# Substitutions in a minibinder against a Bacillus BclA domain

The starting design was an 80-residue minibinder, and its target was a BclA C-terminal domain-containing protein from Bacillus. All structures and binding outcomes here were computed, not measured.

Target: MNYQNDNNSKIHKPCTCPSPTSNSLNVVQTTPTIVSVNSAIPLDTVVNSNGTAISFTPPTTVLLEGGRTYLAIYEVQVIIQPGGNSAGITMYLNNNPIIGSGTSLGYTAGFTSVSAPAIFTTPSGITSTLTVNVGPYSNTLNTLGLTLAVVALT

Starting design: SKEAEKALKDLIDNVSGWTDILENQDLSKSQIKQLKALFKNLVKMFGETADENSKGYIKIFKKKSKEFKKAYKKAMKKVQ

The predicted pose of the binder on its target:
């Protein structure tokens, strides 16, 4: 076994860690869209993409290599339908809401911007899906200019 | 169906909300154009949802659409 080499500070093992700067994706919505509760907001344009761990599958879905930790950030403008008393946007990992990625808005008229980050780890051995959705307790939203950025941290 | 009626009513209410925004808020040219884009999309959705049993909703929708178009034209003139 490599007992003596593992303890020698002059001999370094190759790094086996994934590099976060080698895997990134920025995808955006350019067409304003009406989105109902629990539905994913359409994305239509890949602005930037690096590496192979993160890819976009139209019309809504970012694909993520398993066994990695990611940072994802979104920003979107919304208009709440009249008569609505709440609005929410949430990221979904494998069709489940990511805790902490949600925003909640009080009843208001007009254009409102919302943004939230999430850090999460994908299960090993499978490809995961990531979407940005109108949340489970939201009214239907008019969505404009969603931008989603995702970076692998590991 | 009950789900179709709710969907049509929600679409009509959305048009009314955009009209109120156009009439009561100072919007950029870009924001006004974004509301028009939403309206075009909504007209398509309404047509795909409505059927022969939707006559009352179609009548209301035509009225609300006319109000939206008028508000849109006025807002665009204001910012041109």
């Amino acid at each position: 076994m490599n007992y003596q080499n593992d303890n020698n500070s002059k001999i370094h093992k190759p790094c086996t860690c994934p590099s976060p700067t080698s895997n990134s994706l920025n995808v955006v919505q350019t067409t304003p869209t009406i989105v109902s509760v629990n539905s994913a907001i359409p994305l239509d344009t890949v602005v930037n993409s690096n590496g192979t761990a993160i890819s976009f599958t139209p019309p809504t879905t970012v694909l993520l290599e398993g066994g990695r930790t990611y940072l994802a950030i979104y920003e979107v403008q919304v208009i709440i339908q009249p008569g609505g008393n709440s609005a929410g946007i949430t990221m979904y990992l494998n069709n489940n809401p990511i805790i902490g990625s949600g925003t909640s808005l009080g009843y208001t008229a007009g254009f409102t911007s919302v943004s939230a980050p999430a850090i999460f780890t994908t299960p090993s051995g499978i490809t995961s899906t990531l979407t940005v959705n109108v949340g489970p307790y939201s009214n239907t939203l008019n969505t404009l200019g969603l931008t989603l950025a995702v970076v692998a941290l590991t | 169906s009950k789900e179709a009626e709710k969907a049509l009513k929600d679409l009509i209410d959305n048009v009314s909300g955009w009209t109120d925004i156009l009439e009561n808020q100072d919007l950029s040219k870009s924001q006004i154009k974004q509301l028009k884009a939403l309206f075009k999309n909504l007209v398509k959705m309404f047509g795909e949802t409505a059927d022969e049993n939707s006559k009352g909703y179609i009548k209301i929708f035509k009225k609300k659409s006319k109000e939206f178009k008028k508000a849109y034209k006025k807002a665009m003139k204001k910012v041109q």

The binder laid two helices across a patch of target strands and loops. On helix 1, N14 hydrogen-bonded to target N142, W18 rested on target I34 and N142, and I21 met target G110. L27 in the connecting loop joined Q31 and L35 of helix 2 around target F111. Also on helix 2, Q34, A37 and L38 gathered at target P32, while L42 and M45 covered target I34.

Each design was compared with its parent, the best design up to that point. Residues belong to the binder unless marked as the target's.

## 1. D10T

With D10T in helix 1, predicted binding was comparable to the parent's. Aspartate had only grazed target Q81, and threonine made no lasting contact. Elsewhere, N14 and W18 gained hydrogen bonds to target Q81 and N142, respectively, and D20 met target P82, without evident benefit. The starting design remained the parent.

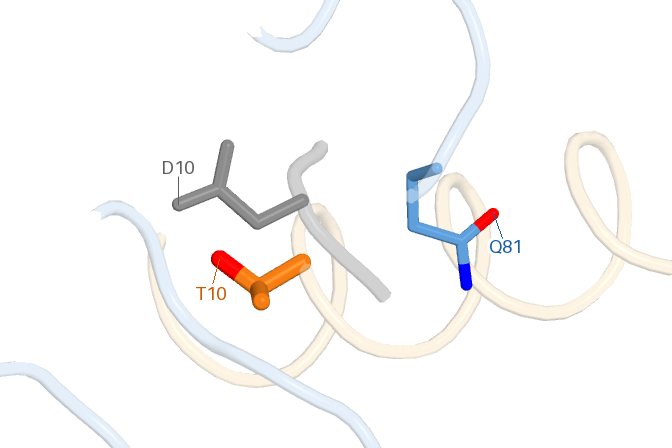
D10T near target Q81, with the old side chain gray, the new one orange and the target blue. These views use one predicted model apiece and draw its polar contacts as dashes; the description keeps to bonds found in a majority of the models.

## 2. N14D, W18F and K44E

Together, N14D, W18F and K44E made predicted binding worse and were dropped. The first two altered the helix 1 residues that met target N142, while K44E reversed a helix 2 charge outside the interface. The variant could not be placed reliably, so its contacts offered no explanation.

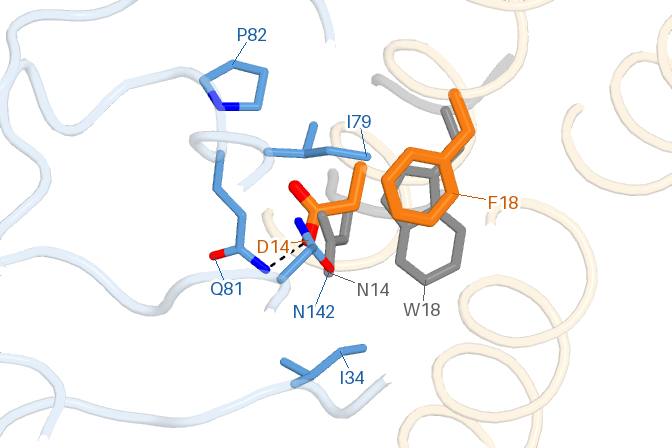
N14D and W18F near target I34, Q81 and N142.

## 3. G17Y

The G17Y variant was predicted to bind more readily than the parent, and replaced it. Glycine in helix 1 had scarcely reached target P82. Tyrosine lay against target I79 and P82 and hydrogen-bonded to target Y107 and the target G110 backbone, while N41 gained contact with target T33. The ring probably filled vacant space over nonpolar side chains and carried its hydroxyl to polar partners.

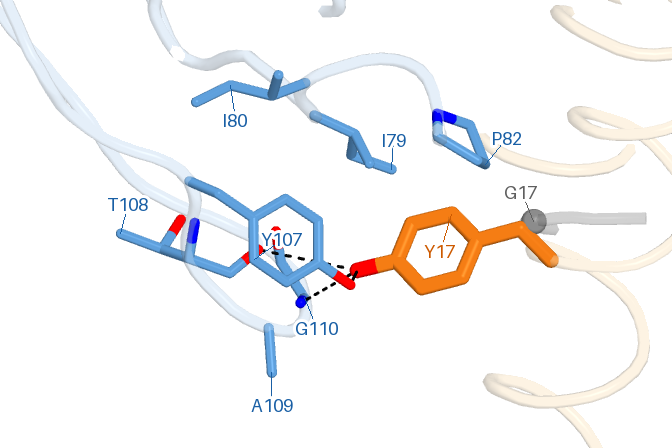
G17Y among target I79, P82, Y107 and G110.

## 4. L35V

Predicted binding fell sharply after L35V, so leucine stayed. It had rested against target F111 from helix 2, whereas the valine variant had no dependable placement. Valine is shorter and less suited to helices, which may have mattered in this parent, but there were no new contacts to confirm that.

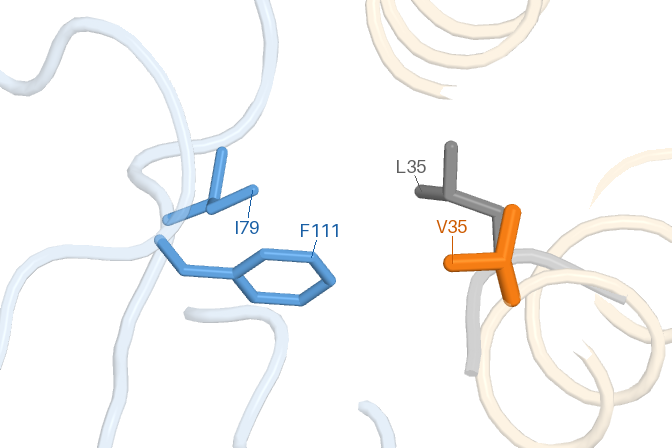
L35V beside target I79 and F111.

## 5. I21L

With I21L in helix 1, binding was expected to be better, and the substitution was carried forward. Isoleucine had lightly brushed target I79, G110 and F111; leucine brushed only target I79 and F111. These contacts did not explain the gain, though leucine's greater preference for helices might have contributed.

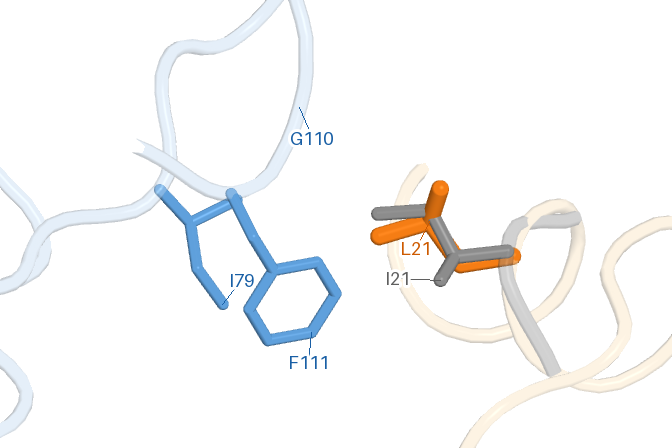
I21L near target I79, G110 and F111.

## 6. Q31F

Q31F made predicted binding far worse and was discarded. Glutamine in helix 2 had lain against target F111, but the phenylalanine variant could not be positioned with confidence. Aromatic rings often pair well, yet a rigid ring may not have fitted where flexible glutamine did.

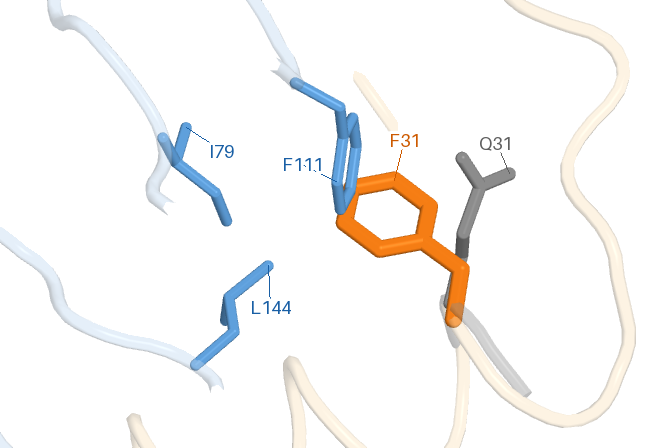
Q31F, laid onto the parent's pose, near target I79, F111 and L144.

## 7. D10E, S30R and L42A

The design carrying D10E, S30R and L42A was predicted to bind more readily and became the parent. E10 in helix 1 and R30 in helix 2 just reached target T140 and Q77, respectively, where their predecessors had no stable contact. Shortening L42 left only a slight touch on target I34, which neighboring N41 now packed against. Alanine may have let helix 2 settle differently, but no substitution could be credited alone.

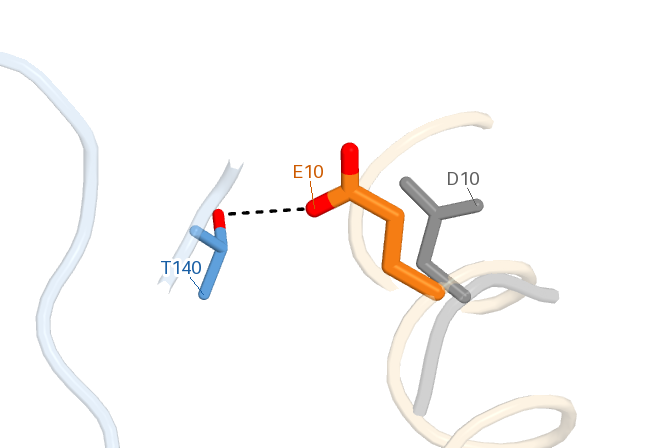
D10E beside target T140.

## 8. S16E

Predicted binding was essentially unchanged after S16E, which was not kept. Neither serine nor glutamate held a contact with the target from this helix 1 position, so the added charge presumably had little to act on.

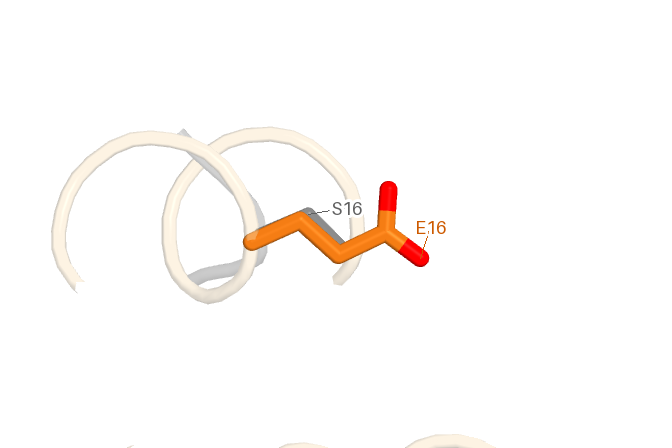
S16E, with no target residue close enough to draw.

## 9. L27M and M45W

With L27M and M45W, binding was expected to be poorer, and the parent stood. Methionine in the loop preserved leucine's contact with target F111. Tryptophan in helix 2 still covered target I34 and also reached target S36. The wider contact did not explain the decline, which could have come from either substitution.

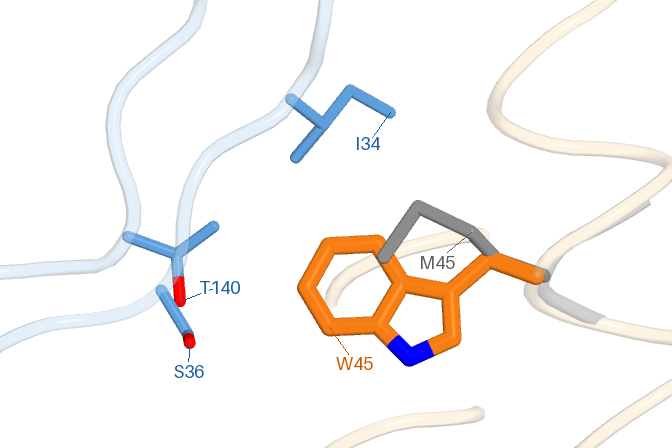
M45W near target I34, S36 and T140.

## 10. Y17L and A42Y

Pairing Y17L with A42Y made predicted binding far worse, and neither was kept. L17 retained target P82 but lost tyrosine's contacts with target I79 and Q81 and its bond to the target G110 backbone. Y42 pressed against target I34, while N41 lost its packing and hydrogen bond on that strand. Both poorer reach at position 17 and crowding at position 42 were plausible causes.

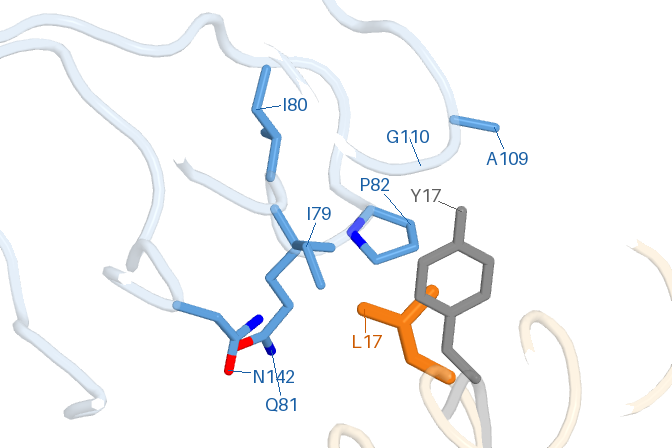
Y17L among target I79, Q81, P82 and G110.

## 11. L35V

Made in the current parent, L35V gave a design predicted to bind about as readily, and it was not adopted. Leucine's packing against target F111 gave way to glancing contacts with target I79 and F111. The same substitution had been very costly in design 4, so the changes acquired since may have reduced the dependence on L35.

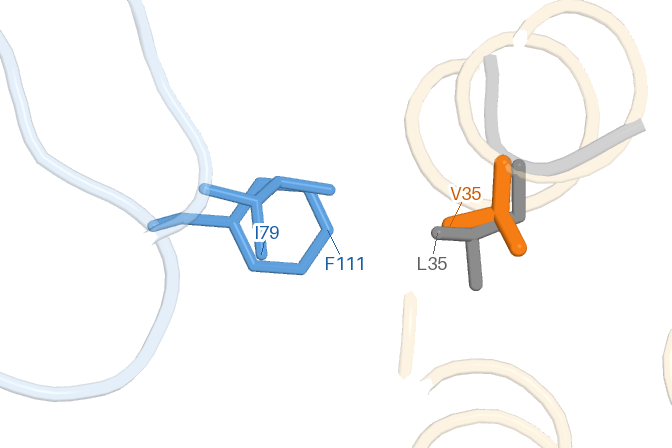
L35V near target I79 and F111.

## 12. A7L and W18Y

Predicted binding improved after A7L and W18Y, and both helix 1 substitutions entered the parent. L7 grazed target T140, where alanine had no lasting contact. Y18 gave up tryptophan's packing on target I34 but stayed against target N142 and hydrogen-bonded to it. Meanwhile, N14 lost its bond to target N142, and Y17 gained one to the target I80 backbone. Tyrosine may have suited this polar spot, although its effect was not isolated.

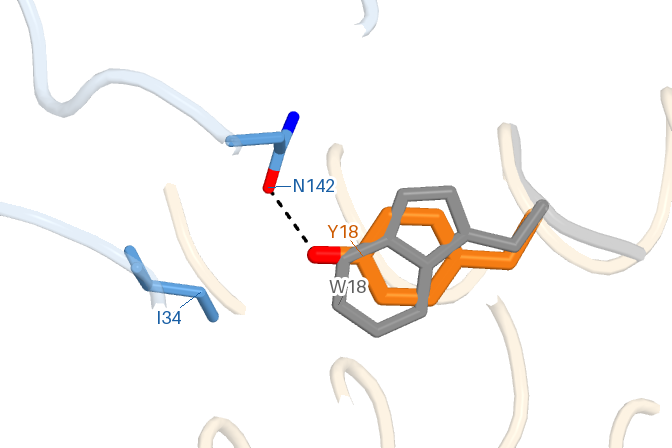
W18Y beside target I34 and N142.

## 13. Q34L and L38T

With Q34L and L38T in helix 2, binding was expected to be much poorer, and the pair was dropped. Both original residues had contacted target P32 and L144, with L38 also reaching target T33 and N142. No reliable arrangement emerged for the variant. Small, polar threonine seemed a poor match for leucine's broad site, but Q34L could also have contributed.

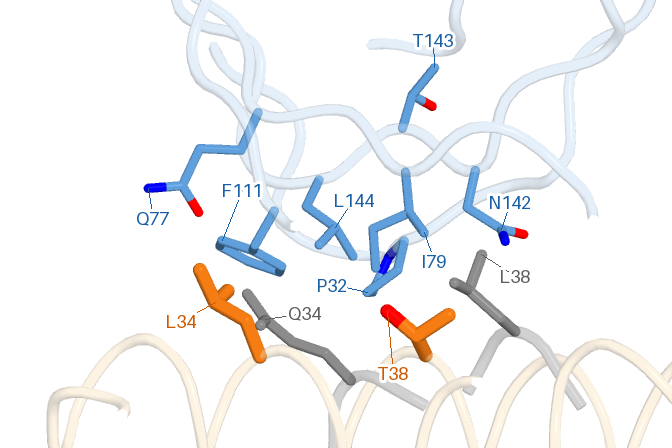
Q34L and L38T near target P32, N142 and L144.

## 14. N14Q and Y17G

N14Q with Y17G made predicted binding far worse, leaving the parent in place. Q14 kept asparagine's hydrogen bonding to target Q81 and added bonds to target T140 and N142. Glycine, however, merely brushed target Q81, giving up tyrosine's packing and its bonds to the backbone of target I80 and G110. E10 also lost its bond to the target T140 backbone. The new polar contacts apparently could not offset these losses.

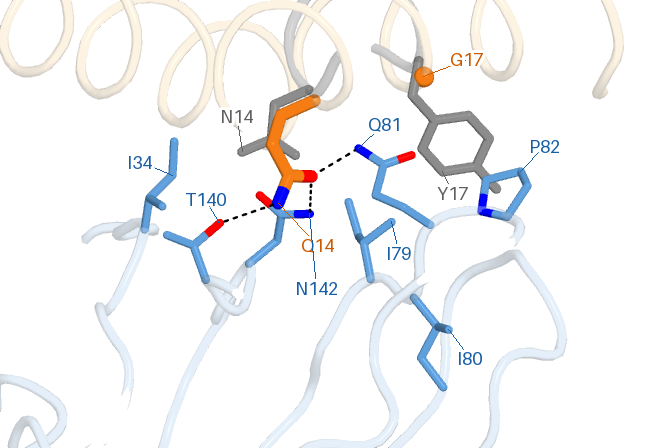
N14Q and Y17G near target I79, Q81, P82, T140 and N142.

## 15. E10Y, D13V and Q31M

The design with E10Y, D13V and Q31M was predicted to bind less readily and was set aside. Y10 lay against target Q81 and T140 and still bonded to the latter's backbone, but lost glutamate's other bond to target T140 and its contact with target N139. V13 lacked the bond from D13's backbone to target Q81, and Y17 lost its bond to target I80. M31 stayed against target F111. A disturbed polar network along helix 1 was one possible cause.

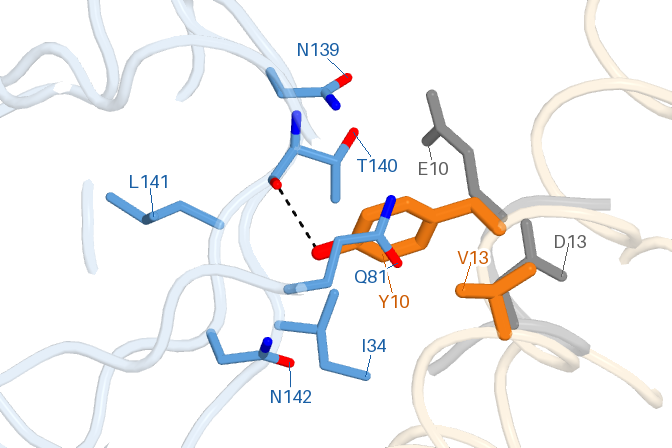
E10Y and D13V near target Q81, N139 and T140.

## 16. N14Q and Y18Q

Predicted binding dropped steeply after N14Q and Y18Q, so neither was retained. Q14 bonded to the target T140 backbone instead of target Q81. Q18 only skimmed target I34 and N142, losing tyrosine's hold on the latter. L11 gained packing on target I34 as N41 lost it, and Y17 lost its bond to target I80. Flexible glutamine perhaps could not replace a ring at position 18, though N14Q was never tested alone.

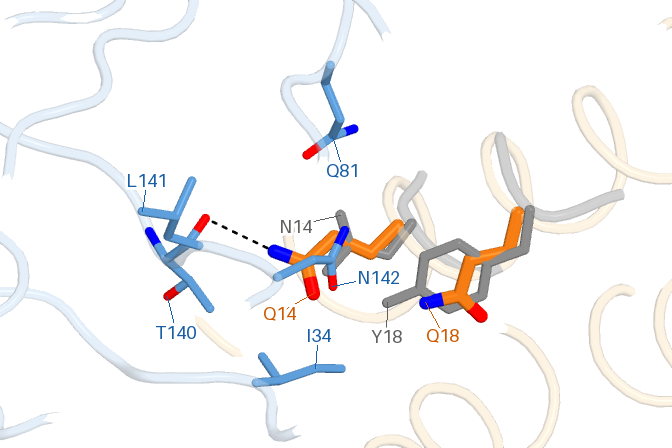
N14Q and Y18Q near target I34, Q81, T140 and N142.

## 17. Y18V, Q34M and N41D

With Y18V, Q34M and N41D, binding was expected to be far poorer, and the parent stood. M34 preserved the contacts with target P32 and L144, as D41 did with target T33 and I34. V18 scarcely reached target N142, which now bonded to N14, and Y17 exchanged its bond to target I80 for one to target Y107. Losing the Y18 ring was the most visible change, but the new charge at position 41 might also have mattered.

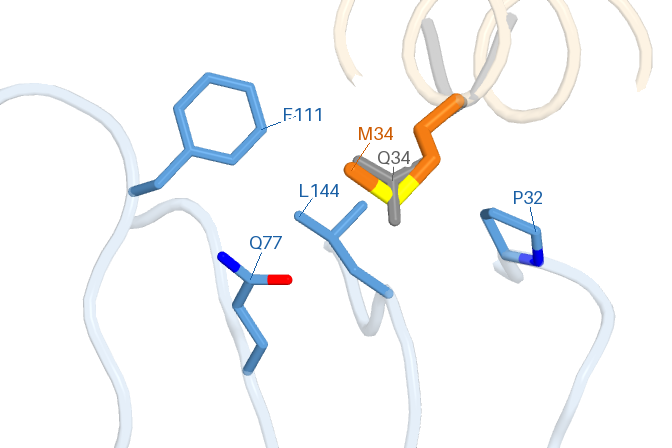
Q34M near target P32, Q77, F111 and L144.

## 18. L38V

L38V alone made predicted binding far worse and was rejected. Leucine had spanned target P32, T33, N142 and L144, whereas valine held only target P32. On the other helix, E10 and Y17 lost their bonds to the backbone of target T140 and I80, respectively. Leucine's extra reach probably helped seat the whole binder.

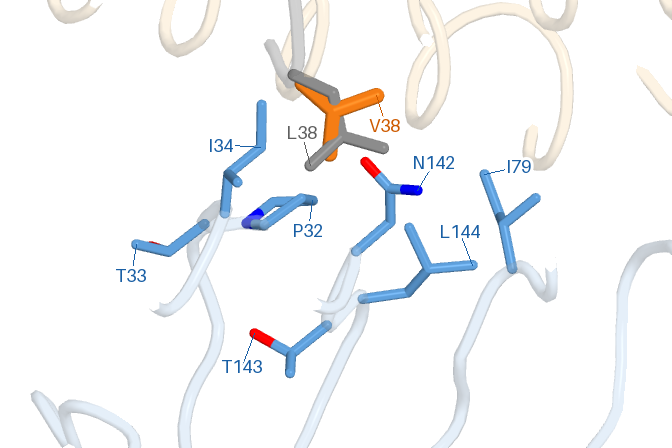
L38V among target P32, T33, N142 and L144.

## 19. Y17G

The Y17G variant was predicted to bind less readily, so tyrosine stayed. Packing against target I79, Q81 and P82 shrank to a faint touch on the proline, and the bonds to target I80 and G110 disappeared. The decline was milder than in design 14, suggesting that N14Q had added harm there despite its extra hydrogen bonds.

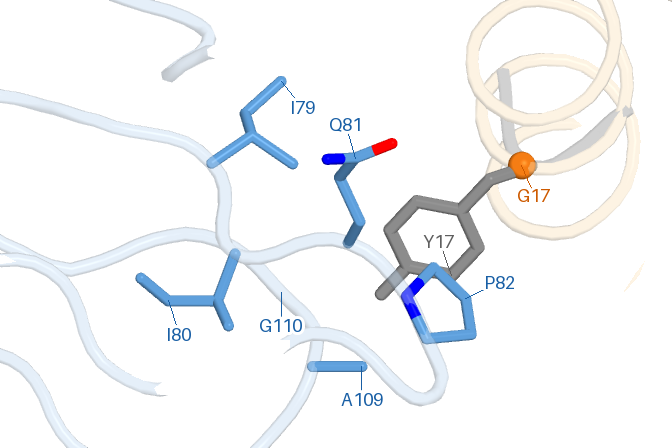
Y17G near target I79, I80, Q81, P82 and G110.

## The final design and what the target wants

Design 12 was the best overall, with far better predicted binding than the start and a confidently modelled interface. It carried A7L, D10E, G17Y, W18Y, I21L, S30R and L42A.

Final design: SKEAEKLLKELIDNVSYYTDLLENQDLSKRQIKQLKALFKNAVKMFGETADENSKGYIKIFKKKSKEFKKAYKKAMKKVQ

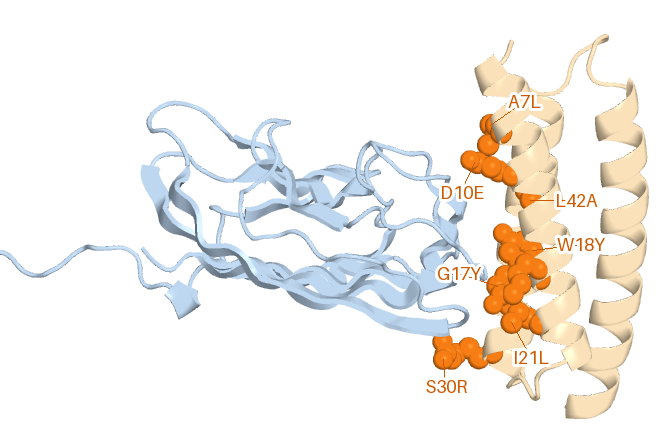
The final complex, with the target pale blue, the binder pale orange and side chains that differ from the start as orange spheres.

The predictions most clearly favored tyrosine at position 17, combining packing around target I79 and P82 with bonds to the target backbone, and leucine at position 38, bridging target P32, T33, N142 and L144. Around target F111 they favored leucine at position 21 and glutamine at position 31, accompanied by L27 and L35, although the need for L35 depended on the parent.

On less direct evidence from combined substitutions, they favored tyrosine at position 18 against target N142, and polar E10, D13 and N14 facing target Q81, N139 and T140. Along target T33 and I34, the preferred arrangement had N41 beside a small residue at position 42.

The predictions argued against shortening Y17 or L38 or placing phenylalanine at position 31 and, more tentatively, against removing the ring at position 18 or adding bulky rings at positions 42 and 45. Side chains whose length and shape fitted their site appeared to matter more than extra contacts alone.